The target is the medium/long-chain acyl-CoA thioesterase YigI from Aquisalimonas sp. 2447.

Target sequence: MALVEEPPFMRNLGTRFVDARPGYCETVLTVTDAHLQQDGYVHAGVQGALADHTSGCAAFTLVAADDIILTAEYKVNLLRPGVGERLRCRATVLRAGRTLMVTEADVLAERDGEERLVARVTATMAVTTAR

Starting nanobody, numbered sequentially like the target: QVQLVESGGGLVQVGGSLRLSCVVSGSVDRISLMGWYRQAPGKRREMVADINTYESTEYAGSVKGRFTISRDNAKKTSYLQMNNVKPEDTGVYYCRLSDEQSYWGQGTQVTVSS

Predicted starting complex, target first:
Amino acid sequence: MALVEEPPFMRNLGTRFVDARPGYCETVLTVTDAHLQQDGYVHAGVQGALADHTSGCAAFTLVAADDIILTAEYKVNLLRPGVGERLRCRATVLRAGRTLMVTEADVLAERDGEERLVARVTATMAVTTAR
Amino acid sequence: QVQLVESGGGLVQVGGSLRLSCVVSGSVDRISLMGWYRQAPGKRREMVADINTYESTEYAGSVKGRFTISRDNAKKTSYLQMNNVKPEDTGVYYCRLSDEQSYWGQGTQVTVSS
Repeated sequence: MALVEEPPFMRNLGTRFVDARPGYCETVLTVTDAHLQQDGYVHAGVQGALADHTSGCAAFTLVAADDIILTAEYKVNLLRPGVGERLRCRATVLRAGRTLMVTEADVLAERDGEERLVARVTATMAVTTAR
Repeated sequence: QVQLVESGGGLVQVGGSLRLSCVVSGSVDRISLMGWYRQAPGKRREMVADINTYESTEYAGSVKGRFTISRDNAKKTSYLQMNNVKPEDTGVYYCRLSDEQSYWGQGTQVTVSS
């Protein structure tokens, strides 16, 4: 549990770890007013941060204990307005190279227990080996 | 197919206790997040509690300190221990399993009487 503690930025956003397996990670985030843009939808930046974090965690499951995962780039496709009480993010590693990993993440918004896909994110993660 | 069966609902006196159970059966690749939701007449379904595979929990503010969620991974079962129940706890309680998709139980009625 302690090894999967959220970084300070993600903890401040309210992100909670749900599960991880080799090449996979799942997180949730409880939506508050601080997450909303001016029309009451979840801000695109929040969705991107959640997907970036979750993708990095998925990549981290496949590297050595002393490796560092850093995001090189990600693209967020916002597919529906972010409406809900909670976000759920599921990320998978699509390709695990020695120095670069490609990930894909789905962001779903939950309202009244029902989920809708609101964003899809692809990312490139750089692997840096500490020696 | 994945099936969720709730049990343990019924009538309980204010201040009393009740324990709900949810058993998961069928073909499921992974049981990651198990949760309980409730719905009172005329209200939206709301999250009550959930628990991840590492037994980390989250509770709705209205039940924190009174309800406890737990899970038994070997039995594919989650439990909701409801203590010091209040009239506002009355409603239909639904078990939920979140994996690559969401699965719901049929619901079990909890009625708190004075």

All structures and binding effects here are predicted by computation, not measured in experiments.

## Round 1

Gain, loss or no change from D99→N and E100→G in the binder's CDR3, where D99 makes a backbone hydrogen bond to target R90 and E100 only grazes it?

A predicted gain, so the pair is carried forward. G100 takes over the backbone bond, N99 brushes target D19 and R21, and binder S98 gains a hydrogen bond to target E26. Shedding negative charge near the target's acids may help, as may glycine's flexibility, but neither substitution is tested alone.

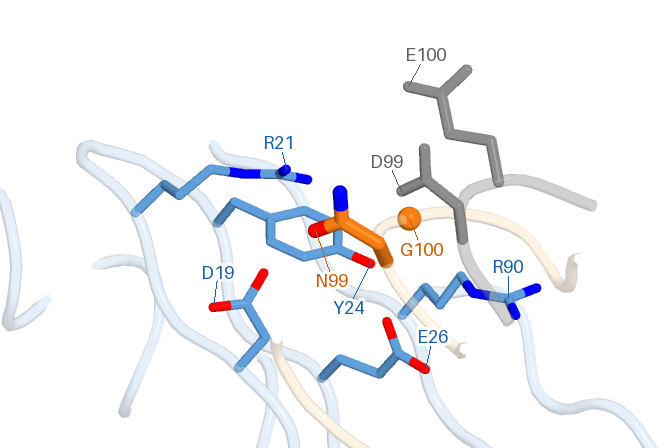
D99→N and E100→G near target D19, R21, E26 and R90, with old side chains gray, new ones orange and target residues blue. Throughout, dashed lines are the polar contacts of just the one model drawn; some don't hold up in repeat predictions, and the text doesn't count them.

## Round 2

Binder S32 in CDR1 rests against target V18 and D19, while T53 in CDR2 just reaches target F17. Is the variant with S32→G and T53→I worse at binding than the running best?

No, it is predicted to be better and becomes the running best. G32 keeps only a faint contact with V18, while I53 settles against F17. A more hydrophobic side chain plausibly suits that aromatic ring, though the credit belongs to the pair.

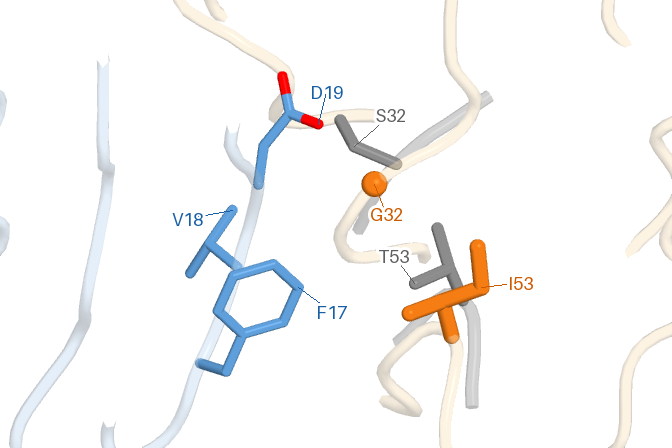
S32→G and T53→I beside target F17, V18 and D19.

## Round 3

Binder R30 in CDR1 forms a salt bridge with target D19 and a hydrogen bond to the backbone of target A20. Does R30→Y damage the interface?

Yes, predicted binding suffers greatly. The variant cannot be placed on the target with confidence. Tyrosine has no positive charge to offer D19, and its ring may fit poorly where a flexible arginine lies.

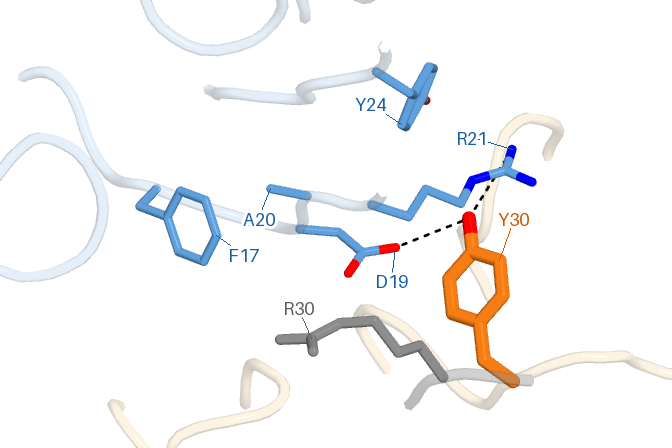
R30→Y with target D19, A20 and R21.

## Round 4

Would S98→P, replacing a CDR3 serine that hydrogen-bonds to target R88, make the nanobody bind better or worse than the running best?

Far worse, by prediction, and no reliable binding position emerges. Proline lacks the serine hydroxyl and constrains the backbone, so it may both remove the bond and distort the loop.

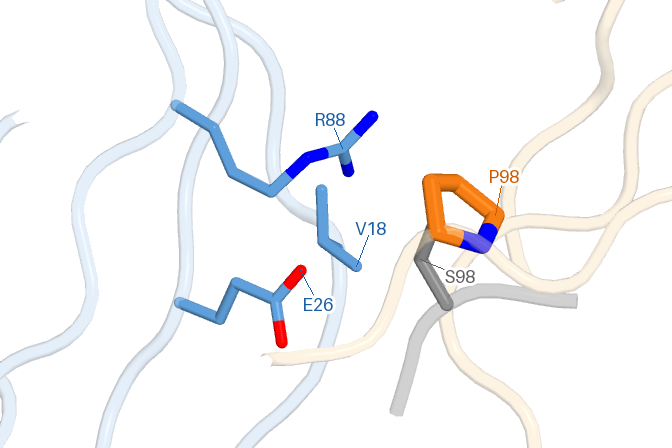
S98→P laid onto the earlier design's pose, near target V18, E26 and R88.

## Round 5

Binder D29 in CDR1 pairs with target R21, and E58 in CDR2 pairs with target R16 while hydrogen-bonding to target T30. Is binding preserved, improved or reduced following D29→V and E58→T?

It is predicted to be reduced. V29 finds no lasting contact, and T58 makes only a hydrogen bond to R16. Giving up salt bridges to the target's arginines is the likely cost, though each substitution's share is unknown.

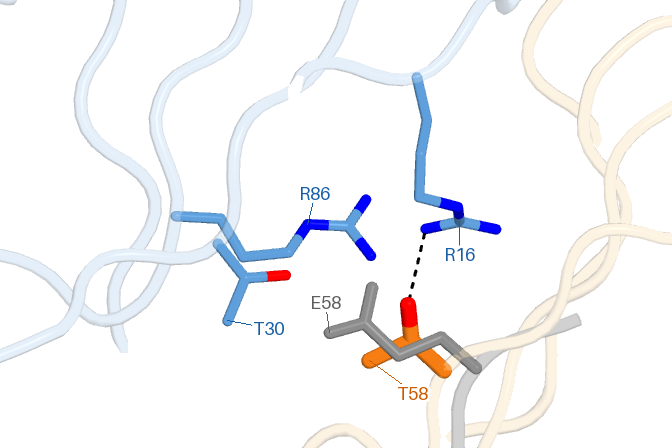
E58→T with target R16, T30 and R86.

## Round 6

In the running best, the backbone of binder G100 hydrogen-bonds to target E26. Gain, loss or no change from G100→W?

A predicted loss. The tryptophan lies against target Y24, but the backbone bond disappears. The aromatic contact apparently does not make up for a loop conformation that glycine adopts more easily.

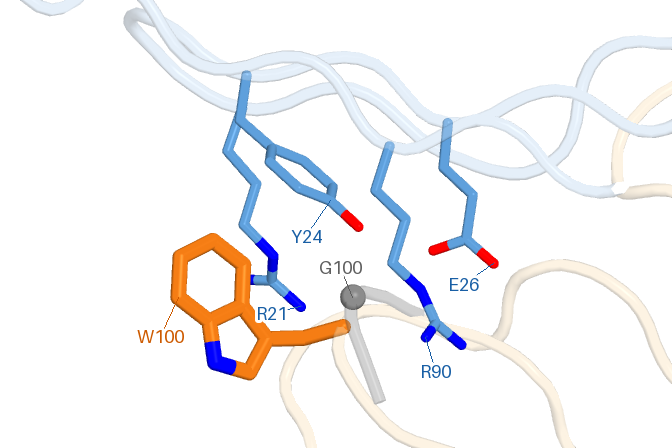
G100→W among target R21, Y24, E26 and R90.

## Round 7

Binder L33 in CDR1 nestles against target V18 and V28. Is the L33→V variant worse at binding than the running best?

Yes, it is predicted to be much worse, and its position on the target is uncertain. Valine is still hydrophobic, but it is shorter and branches closer to the backbone. It probably cannot fill this nonpolar patch as leucine does.

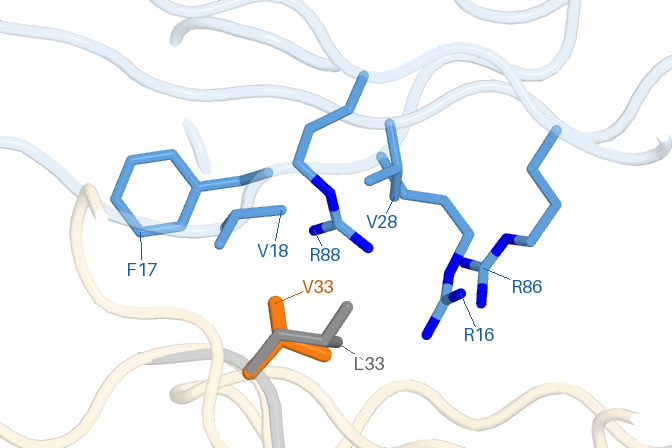
L33→V laid onto the earlier design's pose, near target V18 and V28.

## Round 8

Binder R30 engages target D19 and A20, while T57 in CDR2 only skims target R16. Do R30→M and T57→Q damage the interface?

Yes, modelled binding suffers. M30 holds no consistent contact, and Q57 remains at the fringe of R16. Methionine offers length without charge, so the missing salt bridge is the likelier cause, although a contribution from Q57 cannot be excluded.

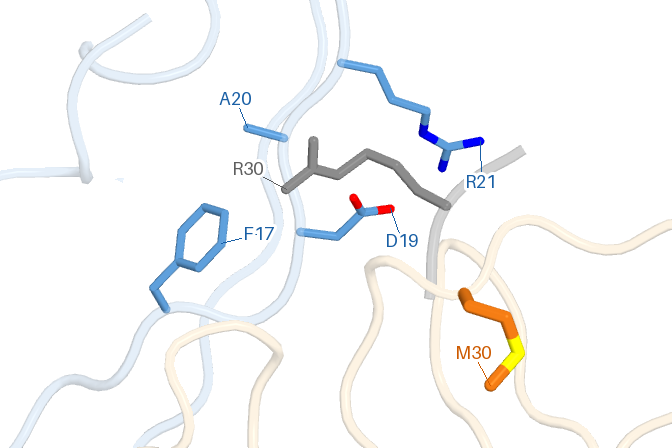
R30→M with target D19, A20 and R21.

## Round 9

Would D29→S and S98→H, at binder positions that form a salt bridge with target R21 and a hydrogen bond with target R88 respectively, bind better or worse than the running best?

Far worse, according to the prediction, with no dependable arrangement of the complex. Serine cannot supply the charge that pairs with R21, and histidine may be too bulky beside R88. Either or both could be responsible.

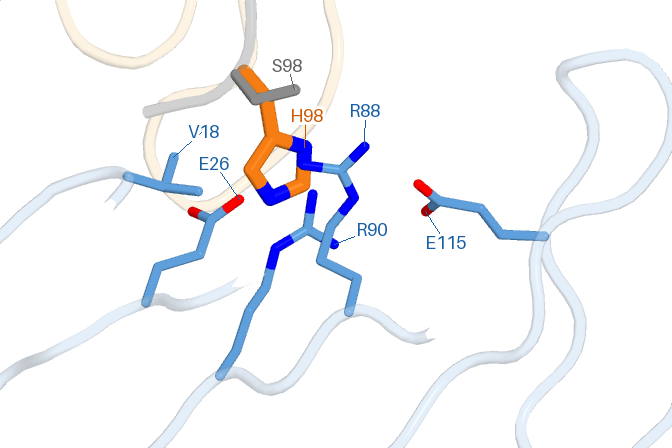
S98→H laid onto the earlier design's pose, near target E26, R88 and R90.

## Round 10

Binder N52 in CDR2 hydrogen-bonds to target E5 and the backbone of target F17. Is binding preserved, improved or reduced following N52→L?

Predicted binding is sharply reduced. Leucine leans on target R16 and V18 but cannot make asparagine's side-chain bonds. The binder also loses I53's contact with F17 and R30's bond to target A20. This suggests that the asparagine amide helps align its neighbours, which a nonpolar group of similar size cannot do.

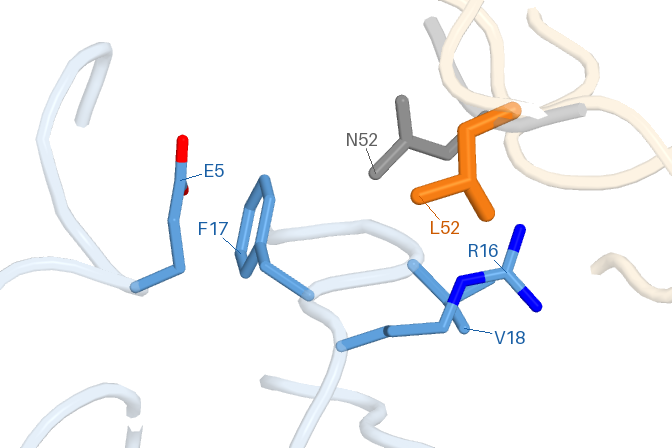
N52→L among target E5, R16, F17 and V18.

## Round 11

Gain, loss or no change from G100→N, at the binder position whose backbone bonds to target E26?

A loss is predicted. N100 makes only glancing contact with target R21, Y24, E26 and R90, and the backbone bond is gone, as is binder R30's bond to target A20. Since both asparagine and tryptophan fall short, glycine's small size or backbone freedom probably matters here.

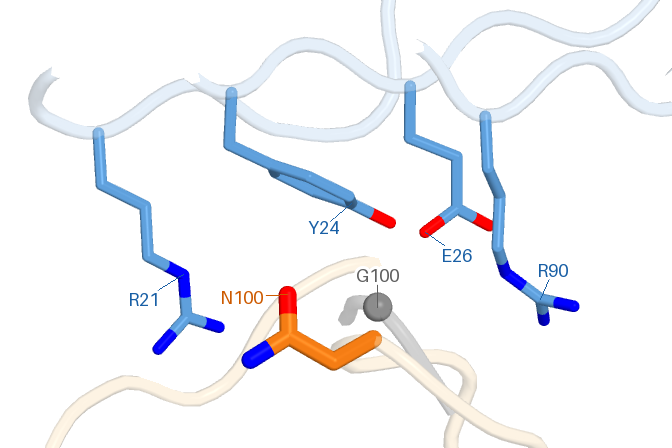
G100→N among target R21, Y24, E26 and R90.

## Round 12

Binder I31 in CDR1 has no persistent contact with the target. Is the I31→L variant worse at binding than the running best?

No, it is predicted to bind better, and the substitution is kept. L31 also stays clear of the target, and binder R96 now sits near the like charge of target R90, so the contacts do not explain the gain. An effect on the shape of CDR1 is possible.

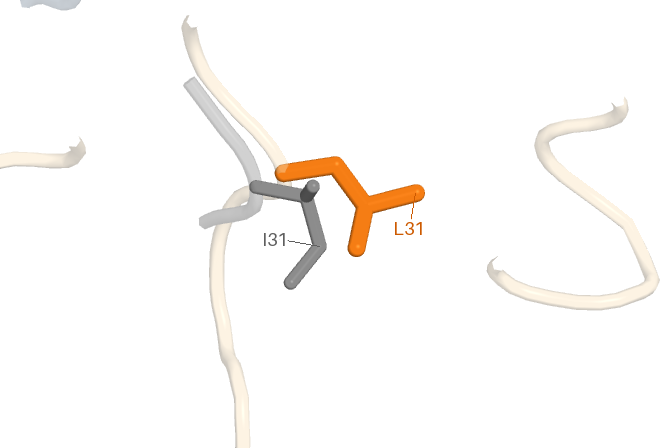
I31→L, with no target residue close enough to be drawn.

## Round 13

In the binder's CDR2, D50 forms salt bridges with target R16 and R86, and Y54 lies against target A2 and F17. Do D50→Y and Y54→M damage the interface?

Yes, predicted binding suffers severely, and the complex cannot be modelled with confidence. Putting a large neutral ring in place of an acid between arginines is a plausible cause. Losing the aromatic contact at position 54 may also contribute.

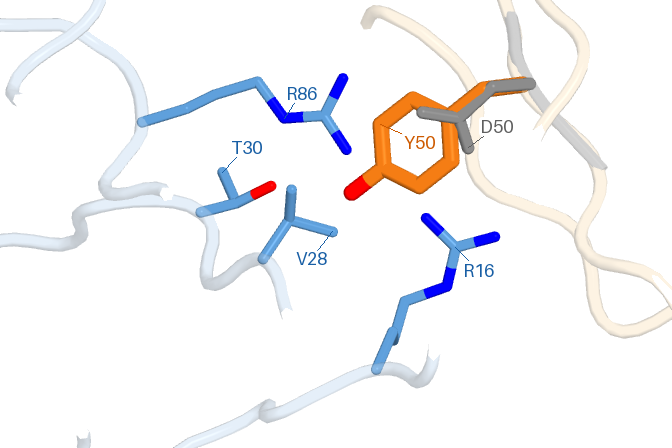
D50→Y laid onto the earlier design's pose, near target R16, V28, T30 and R86.

## Round 14

Binder R30 contacts target D19, A20 and R21, and binder S98 bonds to target R88. Would the variant with R30→S and S98→Y bind better or worse than the running best?

It is expected to bind far worse, and no trustworthy placement is found. A short, neutral serine cannot reproduce the salt bridge with D19, while tyrosine may crowd the space by R88. The effects cannot be separated.

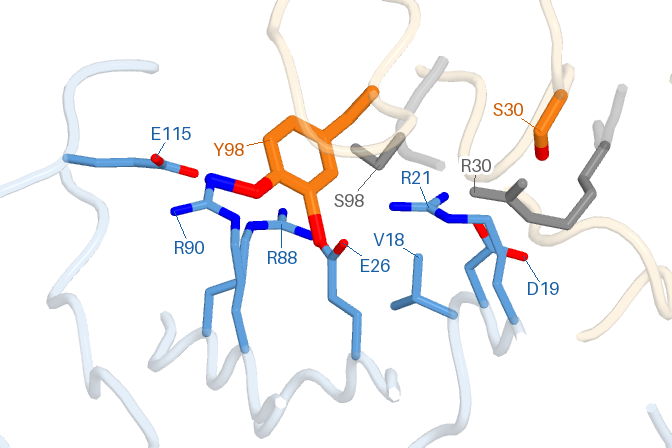
S98→Y and R30→S near target D19, R21, E26 and R88.

## Round 15

Binder R30 pairs with target D19 but also lies near the positive target R21, while binder S98 hydrogen-bonds to target R88. Is binding preserved, improved or reduced following R30→E and S98→I?

It is reduced in the prediction. E30 forms a salt bridge with R21 but now faces the like charge of D19, and the bond to target A20 is lost. I98 rests against R88 without a hydrogen bond. The new contacts seem not to repay the polar ones given up, though neither substitution is isolated.

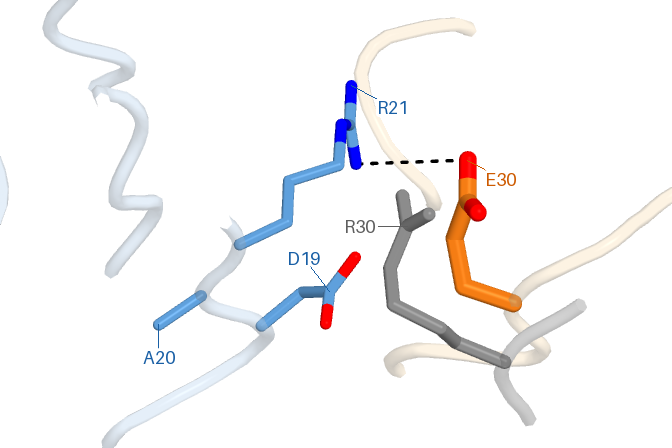
R30→E with target D19, A20 and R21.

## The overall best design

Which design comes out ahead?

The one from round 12, carrying I31→L, S32→G, T53→I, D99→N and E100→G. It is predicted to bind far better than the starting nanobody, with a confidently modelled interface.

Final sequence: QVQLVESGGGLVQVGGSLRLSCVVSGSVDRLGLMGWYRQAPGKRREMVADINIYESTEYAGSVKGRFTISRDNAKKTSYLQMNNVKPEDTGVYYCRLSNGQSYWGQGTQVTVSS

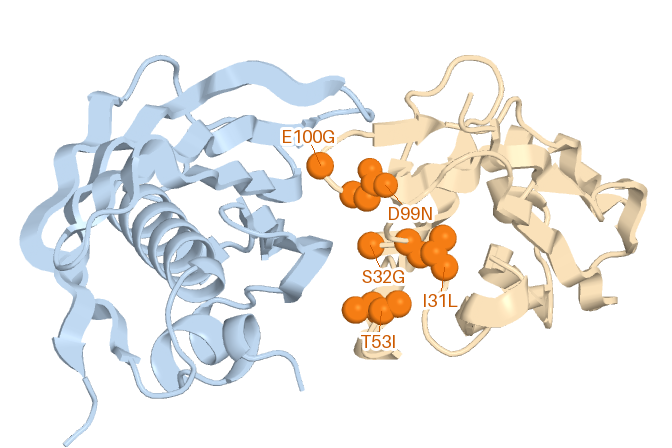
The whole final complex, with the target pale blue, the binder pale orange and side chains that differ from the start as orange spheres.

## What the target wants

What do the predictions favor in a binder?

They favor precise polar contacts around a small hydrophobic patch on the target's strands. The clearest evidence comes from single substitutions in the binder. Position 30 prefers arginine, facing target D19 and A20, and position 33 prefers leucine against target V18. Position 52 prefers asparagine for target E5 and the F17 backbone. In CDR3, serine suits position 98 beside target R88, and glycine suits position 100 beside target E26. Leucine is favored at 31 without touching the target.

Paired substitutions give weaker support for acids at binder positions 50 and 58, facing the target's R16 and R86 region, and at 29, near target R21. The same holds for binder I53 and Y54 against target F17. Binder Y37, R44, R45, R96 and W104 meet the target between E110 and E115, but are never varied.

The predictions argue against removing salt bridges, shortening L33, trading hydrogen bonds for hydrophobic contact, and placing proline at 98 or larger side chains at 98 or 100.